Redesigning a nanobody against an Alba-like domain protein

The target was a DNA/RNA-binding protein Alba-like domain-containing protein from Heterotrichida, or possibly one domain of it.

Target sequence: MERNKEVRVGLSKPYTSYVGASKEILKETGNVELHGLGEATANAVRAGEMLCSLGYATLEKFETLSVSEPDRSGVSRTRAKVIIKLTKAAGFDKAYDDFKNSRTNKKE

Starting nanobody, with each chain numbered sequentially: QWQLVESGGGLVQAGGSLRLSCTASGRPVSIDLMGWYRQTAGNEREWVAFILTSGRLVYADSVKGRFTISRDNAKNTVYLQMNSLKPEDTAVYYCARFVYNPATETSDAYWGQGTPVTVSS

In silico complex, binder last:
């Protein structure tokens, strides 16, 4: 049984919402996959790099694909895709709790 | 202050080479996610290559083995060496920089104005 959770990264939400979602998946399962297609690859890589830089994750694998899909007019287009596989970092719990506590402490 | 200046585009014959440069001012390129995108008329921008903050280099399948991204920290410049160019590589090439703010867990995207590359058959 596969435990990996896919986060499909788009353009309509701030990339930080994908960071938040990924943190929760990492907490629950220990692994997360970020999928970015076309222009959304930037948001996927930003989210993955932030998770690693902040100590939540380590990069397990960075995959690249070319995907050919018909658009709404029926014309096939080849688009770049990235899949970023992340594993929960040893320091995850501390980083997670530190950020959470800093946000609640601001209200005092 | 965090402007990106692209250069090196032009007209080249198929099979030829070009080297694109992206020079940043102020902030070191070594501490940000840096990359290249390209865009053809009527299409969205597509990813070409990134240099990750770890130094890891990643490429789109369509350019693997032909394009090389690199960084010169002393010149605060990111390069894209494009070899064995094909007509389908014709596009406007954009440099991109992503500046992280760890305190808020946010980042900002900065794009250059683009440098056109035309590969003639």

All structures and outcomes here were predicted by computer, and none was tested experimentally.

The first mutant put isoleucine in place of Leu33, phenylalanine in place of Thr104 and glutamate in place of Ser107. On the target, Leu33 had touched Arg46 and Glu49, Thr104 had grazed Phe99, and Ser107 had hydrogen-bonded to Tyr15 and Arg46. Predicted affinity was about unchanged. Glu107 formed a salt bridge with target Arg46, but without a net benefit, the starting design remained the reference, the best so far and the base for further replacements.

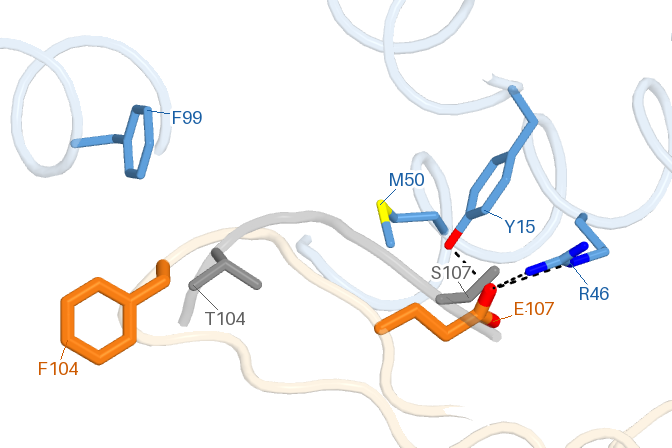
Glutamate in place of Ser107 and phenylalanine in place of Thr104, with old side chains gray, new ones orange, and target Tyr15, Arg46 and Phe99 blue. Only one of the repeated predictions is pictured each time, with dashes for its possible hydrogen bonds; the description keeps to bonds found in a majority of the models.

Next came valine in place of Leu52, which lay against target Glu49. With this replacement, the nanobody was expected to bind worse. Valine still reached Glu49, but the binder's Leu33 no longer did, so the shorter side chain may have disturbed nearby packing.

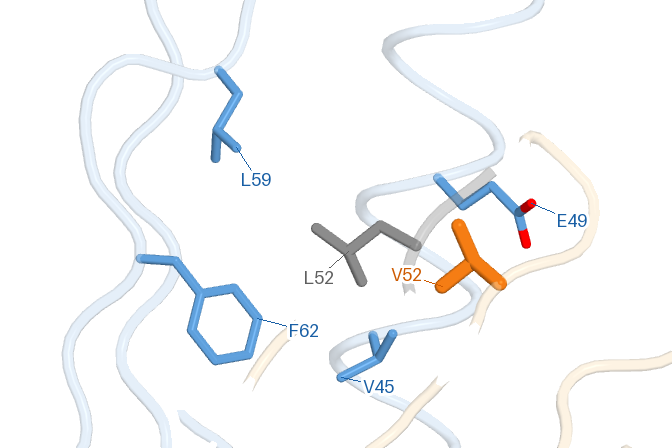
Valine in place of Leu52, with target Val45, Glu49 and Phe62.

Tyrosine went in place of both Phe98 and Ala103, and glutamate in place of Ala109. Phe98 had rested on target Arg46, while the alanines only brushed target Phe99 and Arg46, respectively. Modelled affinity increased, and this became the reference. Tyr98 kept the packing, Tyr103 stayed peripheral, and Glu109 made a salt bridge with Arg46. That charge pairing plausibly helped, though it was not tested alone.

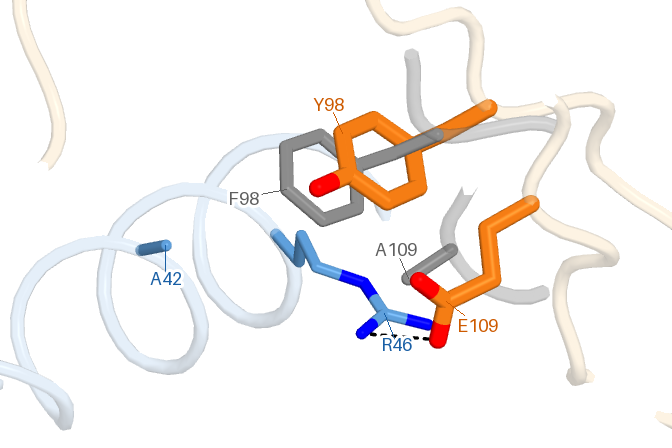
Tyrosine in place of Phe98 and glutamate in place of Ala109, with target Ala42 and Arg46.

Histidine was tried in place of Leu33, which packed against target Arg46 and Glu49. The prediction was a large loss of affinity, with no reliable binding pose. A rigid, polar ring probably fitted against those side chains less well than leucine did.

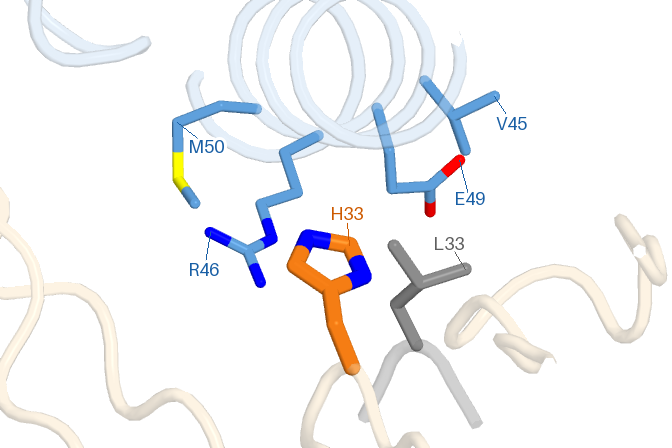
Histidine in place of Leu33, with target Arg46 and Glu49.

Another mutant had asparagine in place of both Tyr98 and Tyr100, and phenylalanine in place of Tyr103. On the target, Tyr98 had contacted Arg46, Tyr100 had covered Glu49, Met50 and Ser53, and Tyr103 had skimmed Phe99. It was predicted to bind far worse and could not be placed confidently. Removing two packing rings at once was a likely cause.

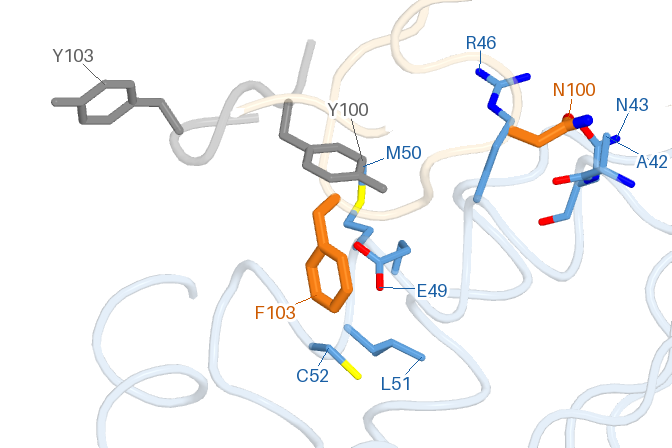
Asparagine in place of Tyr100 and phenylalanine in place of Tyr103, overlaid on the reference pose with target Arg46, Glu49 and Met50.

Glycine in place of Val58, which touched target Phe62, was paired with tryptophan in place of Tyr100, which hydrogen-bonded to the backbone of target Met50. Computed affinity fell sharply, and no dependable pose emerged. Either lost packing at 58 or extra bulk at 100 could have been responsible.

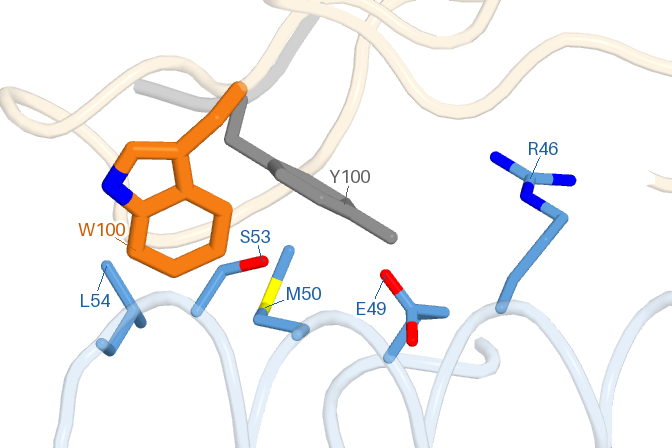
Tryptophan in place of Tyr100, overlaid on the reference pose with target Glu49, Met50 and Ser53.

Lysine then went in place of both Leu52 and Tyr100, two neighbors of target Glu49, and tyrosine in place of Glu105. That glutamate had formed a salt bridge with target Lys23 and a hydrogen bond with target Tyr56. A large loss of affinity was predicted, leaving the pose uncertain. Putting charges at packing positions while removing a salt bridge may have been too costly.

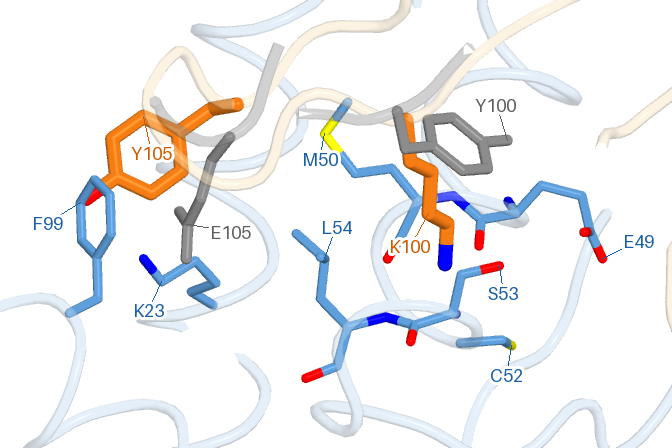
Tyrosine in place of Glu105 and lysine in place of Tyr100, overlaid on the reference pose with target Lys23, Glu49 and Met50.

Tyrosine in place of Phe50 came with histidine in place of Thr106. Phe50 had sat on target Ala42 and Val45, and Thr106 on target Thr16. The mutant was expected to bind worse. His106 kept its contact, but Tyr50 lost Ala42, and the binder's Tyr59 lost a backbone hydrogen bond to target Thr64. The added hydroxyl perhaps suited the nonpolar patch poorly.

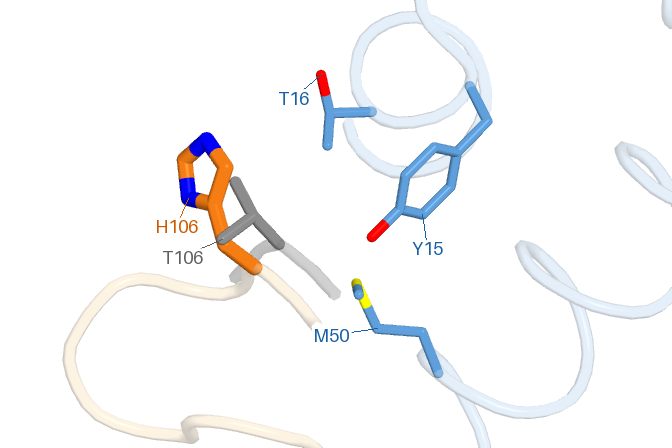
Histidine in place of Thr106, with target Tyr15, Thr16 and Met50.

The next mutant carried tyrosine in place of Pro102, which grazed target Leu54 and Phe99, and methionine in place of Ser107, the hydrogen-bond partner of target Tyr15 and Arg46. Its predicted affinity decreased. Tyr102 gained packing on target Ser53 and Leu54, and Met107 on target Tyr15, Arg46 and Met50. This may not have repaid the loss of serine's side-chain hydrogen bonds.

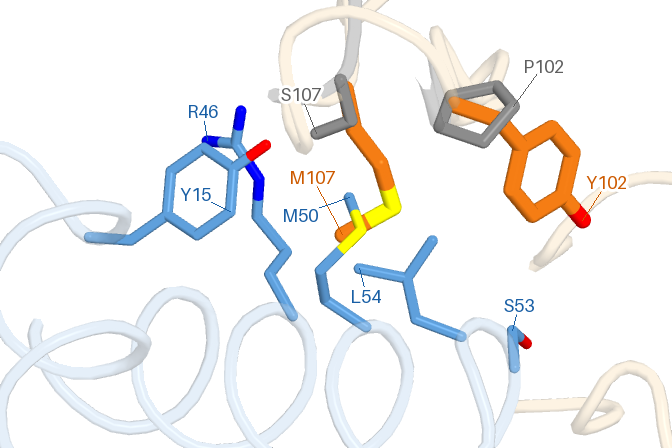
Methionine in place of Ser107 and tyrosine in place of Pro102, with target Tyr15, Arg46 and Leu54.

Tyrosine in place of Leu52, histidine in place of Tyr59 and glutamate in place of Tyr98 were tried together. The old residues had contacted target Glu49, Thr64 and Arg46, respectively. The computed result was a large loss of affinity without a trustworthy pose. Crowding at 52 or the missing ring at 98 might have contributed.

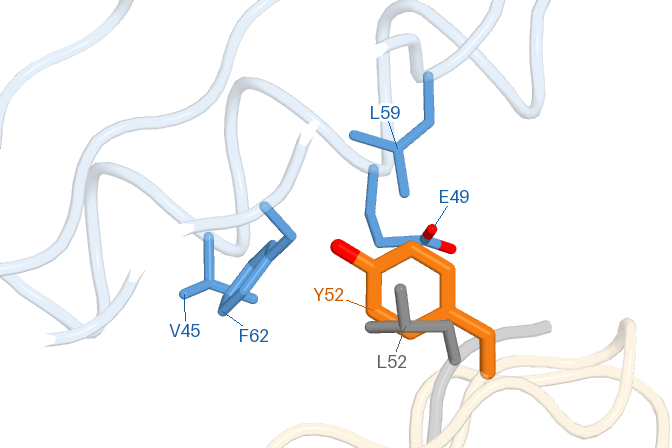
Tyrosine in place of Leu52, overlaid on the reference pose with target Val45, Glu49 and Phe62.

Glutamate went in place of Phe50, which covered target Ala42 and Val45, and arginine in place of Tyr103, which hardly reached target Phe99. Binding was predicted to be far worse, and the pose was unresolved. A charge on that nonpolar patch seemed the likelier problem.

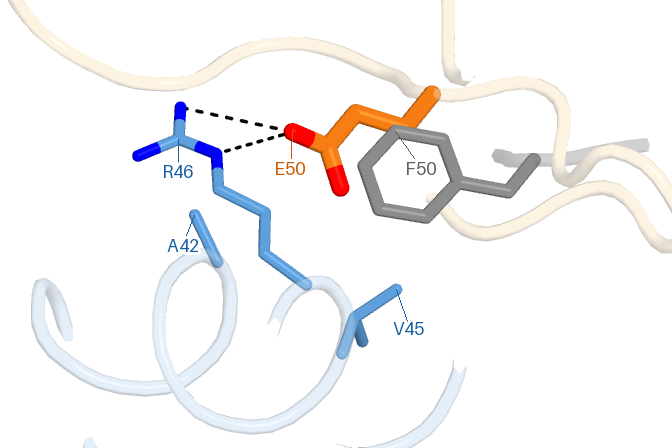
Glutamate in place of Phe50, with target Ala42, Val45 and Arg46.

Arginine in place of Thr53 was combined with leucine in place of Tyr100. Thr53 had hydrogen-bonded to target Glu49 and Ser53, and Tyr100 had lain across both and target Met50. Modelled affinity rose, making this the reference. Arg53 packed along Glu49 and Ser53 while keeping hydrogen bonds to both, and Leu100 settled on target Met50 and Leu54. The pair may have better matched the polar and nonpolar parts of this helix, though neither replacement could be credited alone.

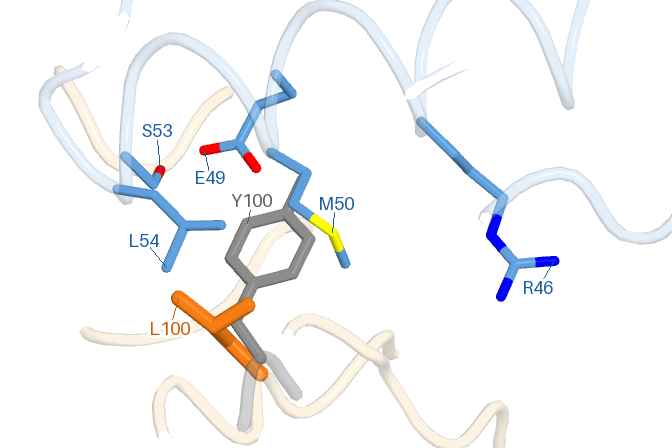
Leucine in place of Tyr100, with target Met50, Ser53 and Leu54.

Glutamate was put in place of Val58, and tyrosine in place of both Glu105 and Thr106. On the target, Val58 had touched Phe62, Glu105 had engaged Lys23, Leu54, Tyr56 and Phe99, and Thr106 had met Thr16. The prediction was a loss of affinity. In a shifted pose, Glu58 still reached Phe62, but the tyrosines made only glancing contact, suggesting that the CDR3 loop had lost an anchor.

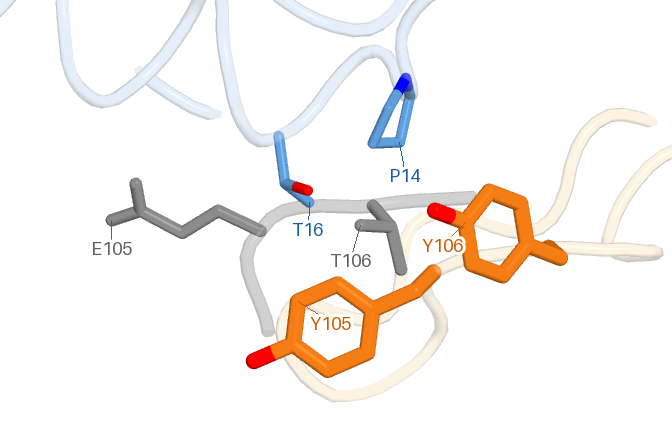
Tyrosine in place of Glu105 and Thr106, with the reference overlaid on the new pose beside target Pro14 and Thr16.

Another mutant had valine in place of Phe50, isoleucine in place of Ser107 and glutamine in place of Glu109. Phe50 had touched target Val45, Ser107 had bonded to target Tyr15 and Arg46, and Glu109 had paired with that arginine. It was expected to bind far worse. Val50 made no stable contact, Ile107 traded side-chain hydrogen bonds for packing, and Gln109 reduced the salt bridge to a hydrogen bond. Each could have contributed.

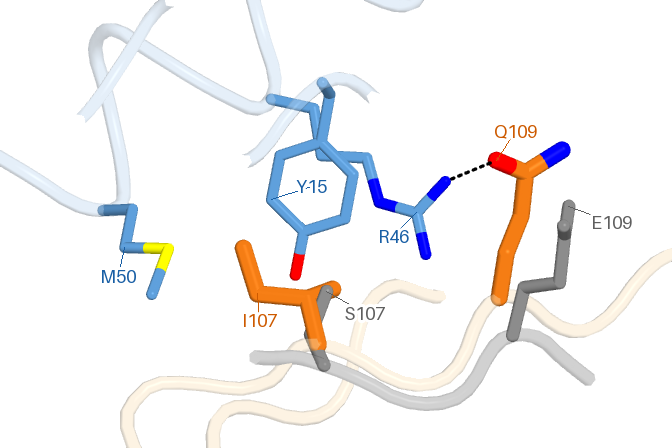
Isoleucine in place of Ser107 and glutamine in place of Glu109, with target Tyr15, Arg46 and Met50.

Isoleucine was tried in place of Arg56, which leaned on target Leu59. Predicted affinity increased, and the mutant became the reference. Ile56 packed against target Phe62, while the binder's Leu52 and Val58 gained contact with target Val45, and Phe50 with target Arg46. A compact, uncharged side chain probably let this largely hydrophobic cluster fit more closely.

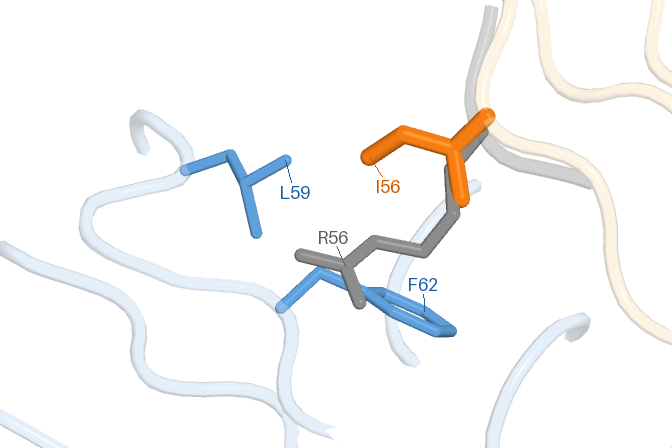
Isoleucine in place of Arg56, with the earlier binder overlaid on the new pose beside target Leu59 and Phe62.

Isoleucine in place of Leu33 was paired with phenylalanine in place of Leu52. Leu33 had touched target Arg46 and Glu49, and Leu52 target Val45, Glu49 and Phe62. The computed outcome was a loss of affinity. Both new residues kept only Glu49, and the binder's Arg53 lost its hydrogen bond to target Ser53. Shape apparently mattered as well as hydrophobicity.

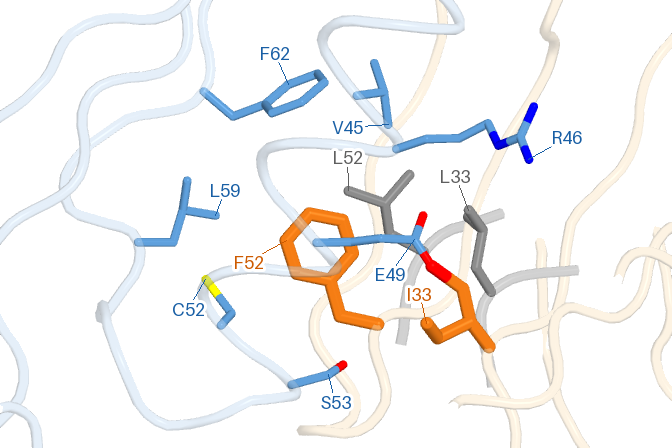
Phenylalanine in place of Leu52 and isoleucine in place of Leu33, with target Val45, Arg46, Glu49 and Phe62.

Tyrosine went in place of Val58, which sat against target Val45 and Phe62. The nanobody was predicted to bind far worse. Tyr58 reached target Leu59 and Phe62, but the pose moved, and both it and the binder's Leu52 left Val45. The ring was probably too large for the cluster.

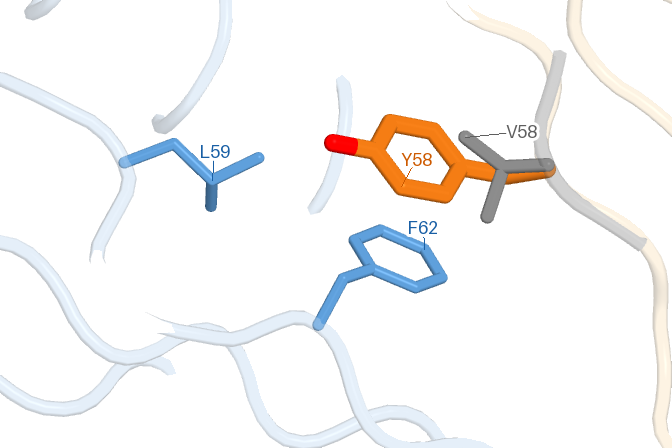
Tyrosine in place of Val58, with the reference overlaid on the new pose beside target Leu59 and Phe62.

Isoleucine was put in place of both Leu33, which contacted target Arg46 and Glu49, and Val58, which contacted target Val45 and Phe62. Modelled affinity dropped steeply. The binder shifted, with Ile33 losing Arg46 and Ile58 losing Val45. Even one extra carbon at 58 may have crowded the site, although Ile33 could have shared the blame.

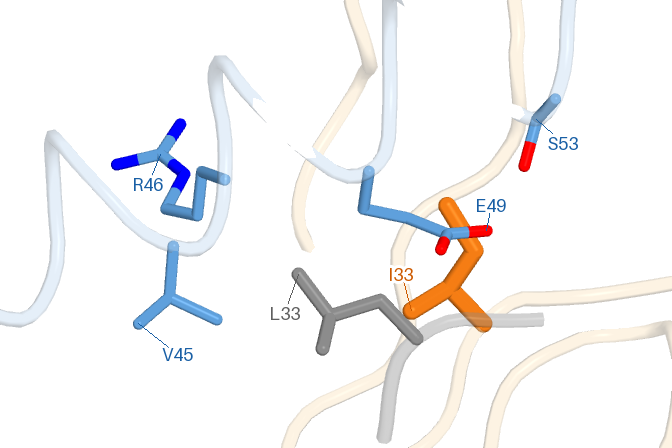
Isoleucine in place of Leu33, with target Val45, Arg46 and Glu49.

The best design was the mutant that introduced Ile56, carrying forward Arg53, Tyr98, Leu100, Tyr103 and Glu109. It was predicted to bind far better than the starting nanobody, with a confidently modelled interface.

Final sequence: QWQLVESGGGLVQAGGSLRLSCTASGRPVSIDLMGWYRQTAGNEREWVAFILRSGILVYADSVKGRFTISRDNAKNTVYLQMNSLKPEDTAVYYCARYVLNPYTETSDEYWGQGTPVTVSS

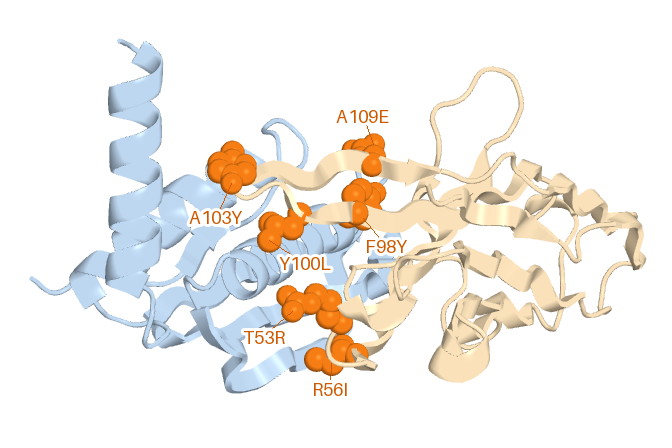
The final complex, with the target pale blue, the binder pale orange and the replaced side chains as orange spheres.

The predictions favored a closely fitted hydrophobic center, with the binder's Trp47, Phe50, Leu52, Ile56 and Val58 covering target Ala42, Val45 and Phe62. Around target Arg46, they favored leucine at 33, an aromatic ring at 98 and glutamate at 109. Farther along that helix, Arg53 met target Glu49 and Ser53, and Leu100 covered target Met50 and Leu54. Polar anchors completed the site, with Glu105 holding target Lys23 and Tyr56, and Ser107 holding target Tyr15.

Single replacements argued against histidine at 33, valine at 52 and tyrosine at 58. Less directly, combined mutants argued against charges or size changes at 50, 52 and 58, losing the ring at 98, hydrophobic residues at 107, and giving up either salt bridge. For this target, the predictions rewarded fit and well-placed charge more than added bulk.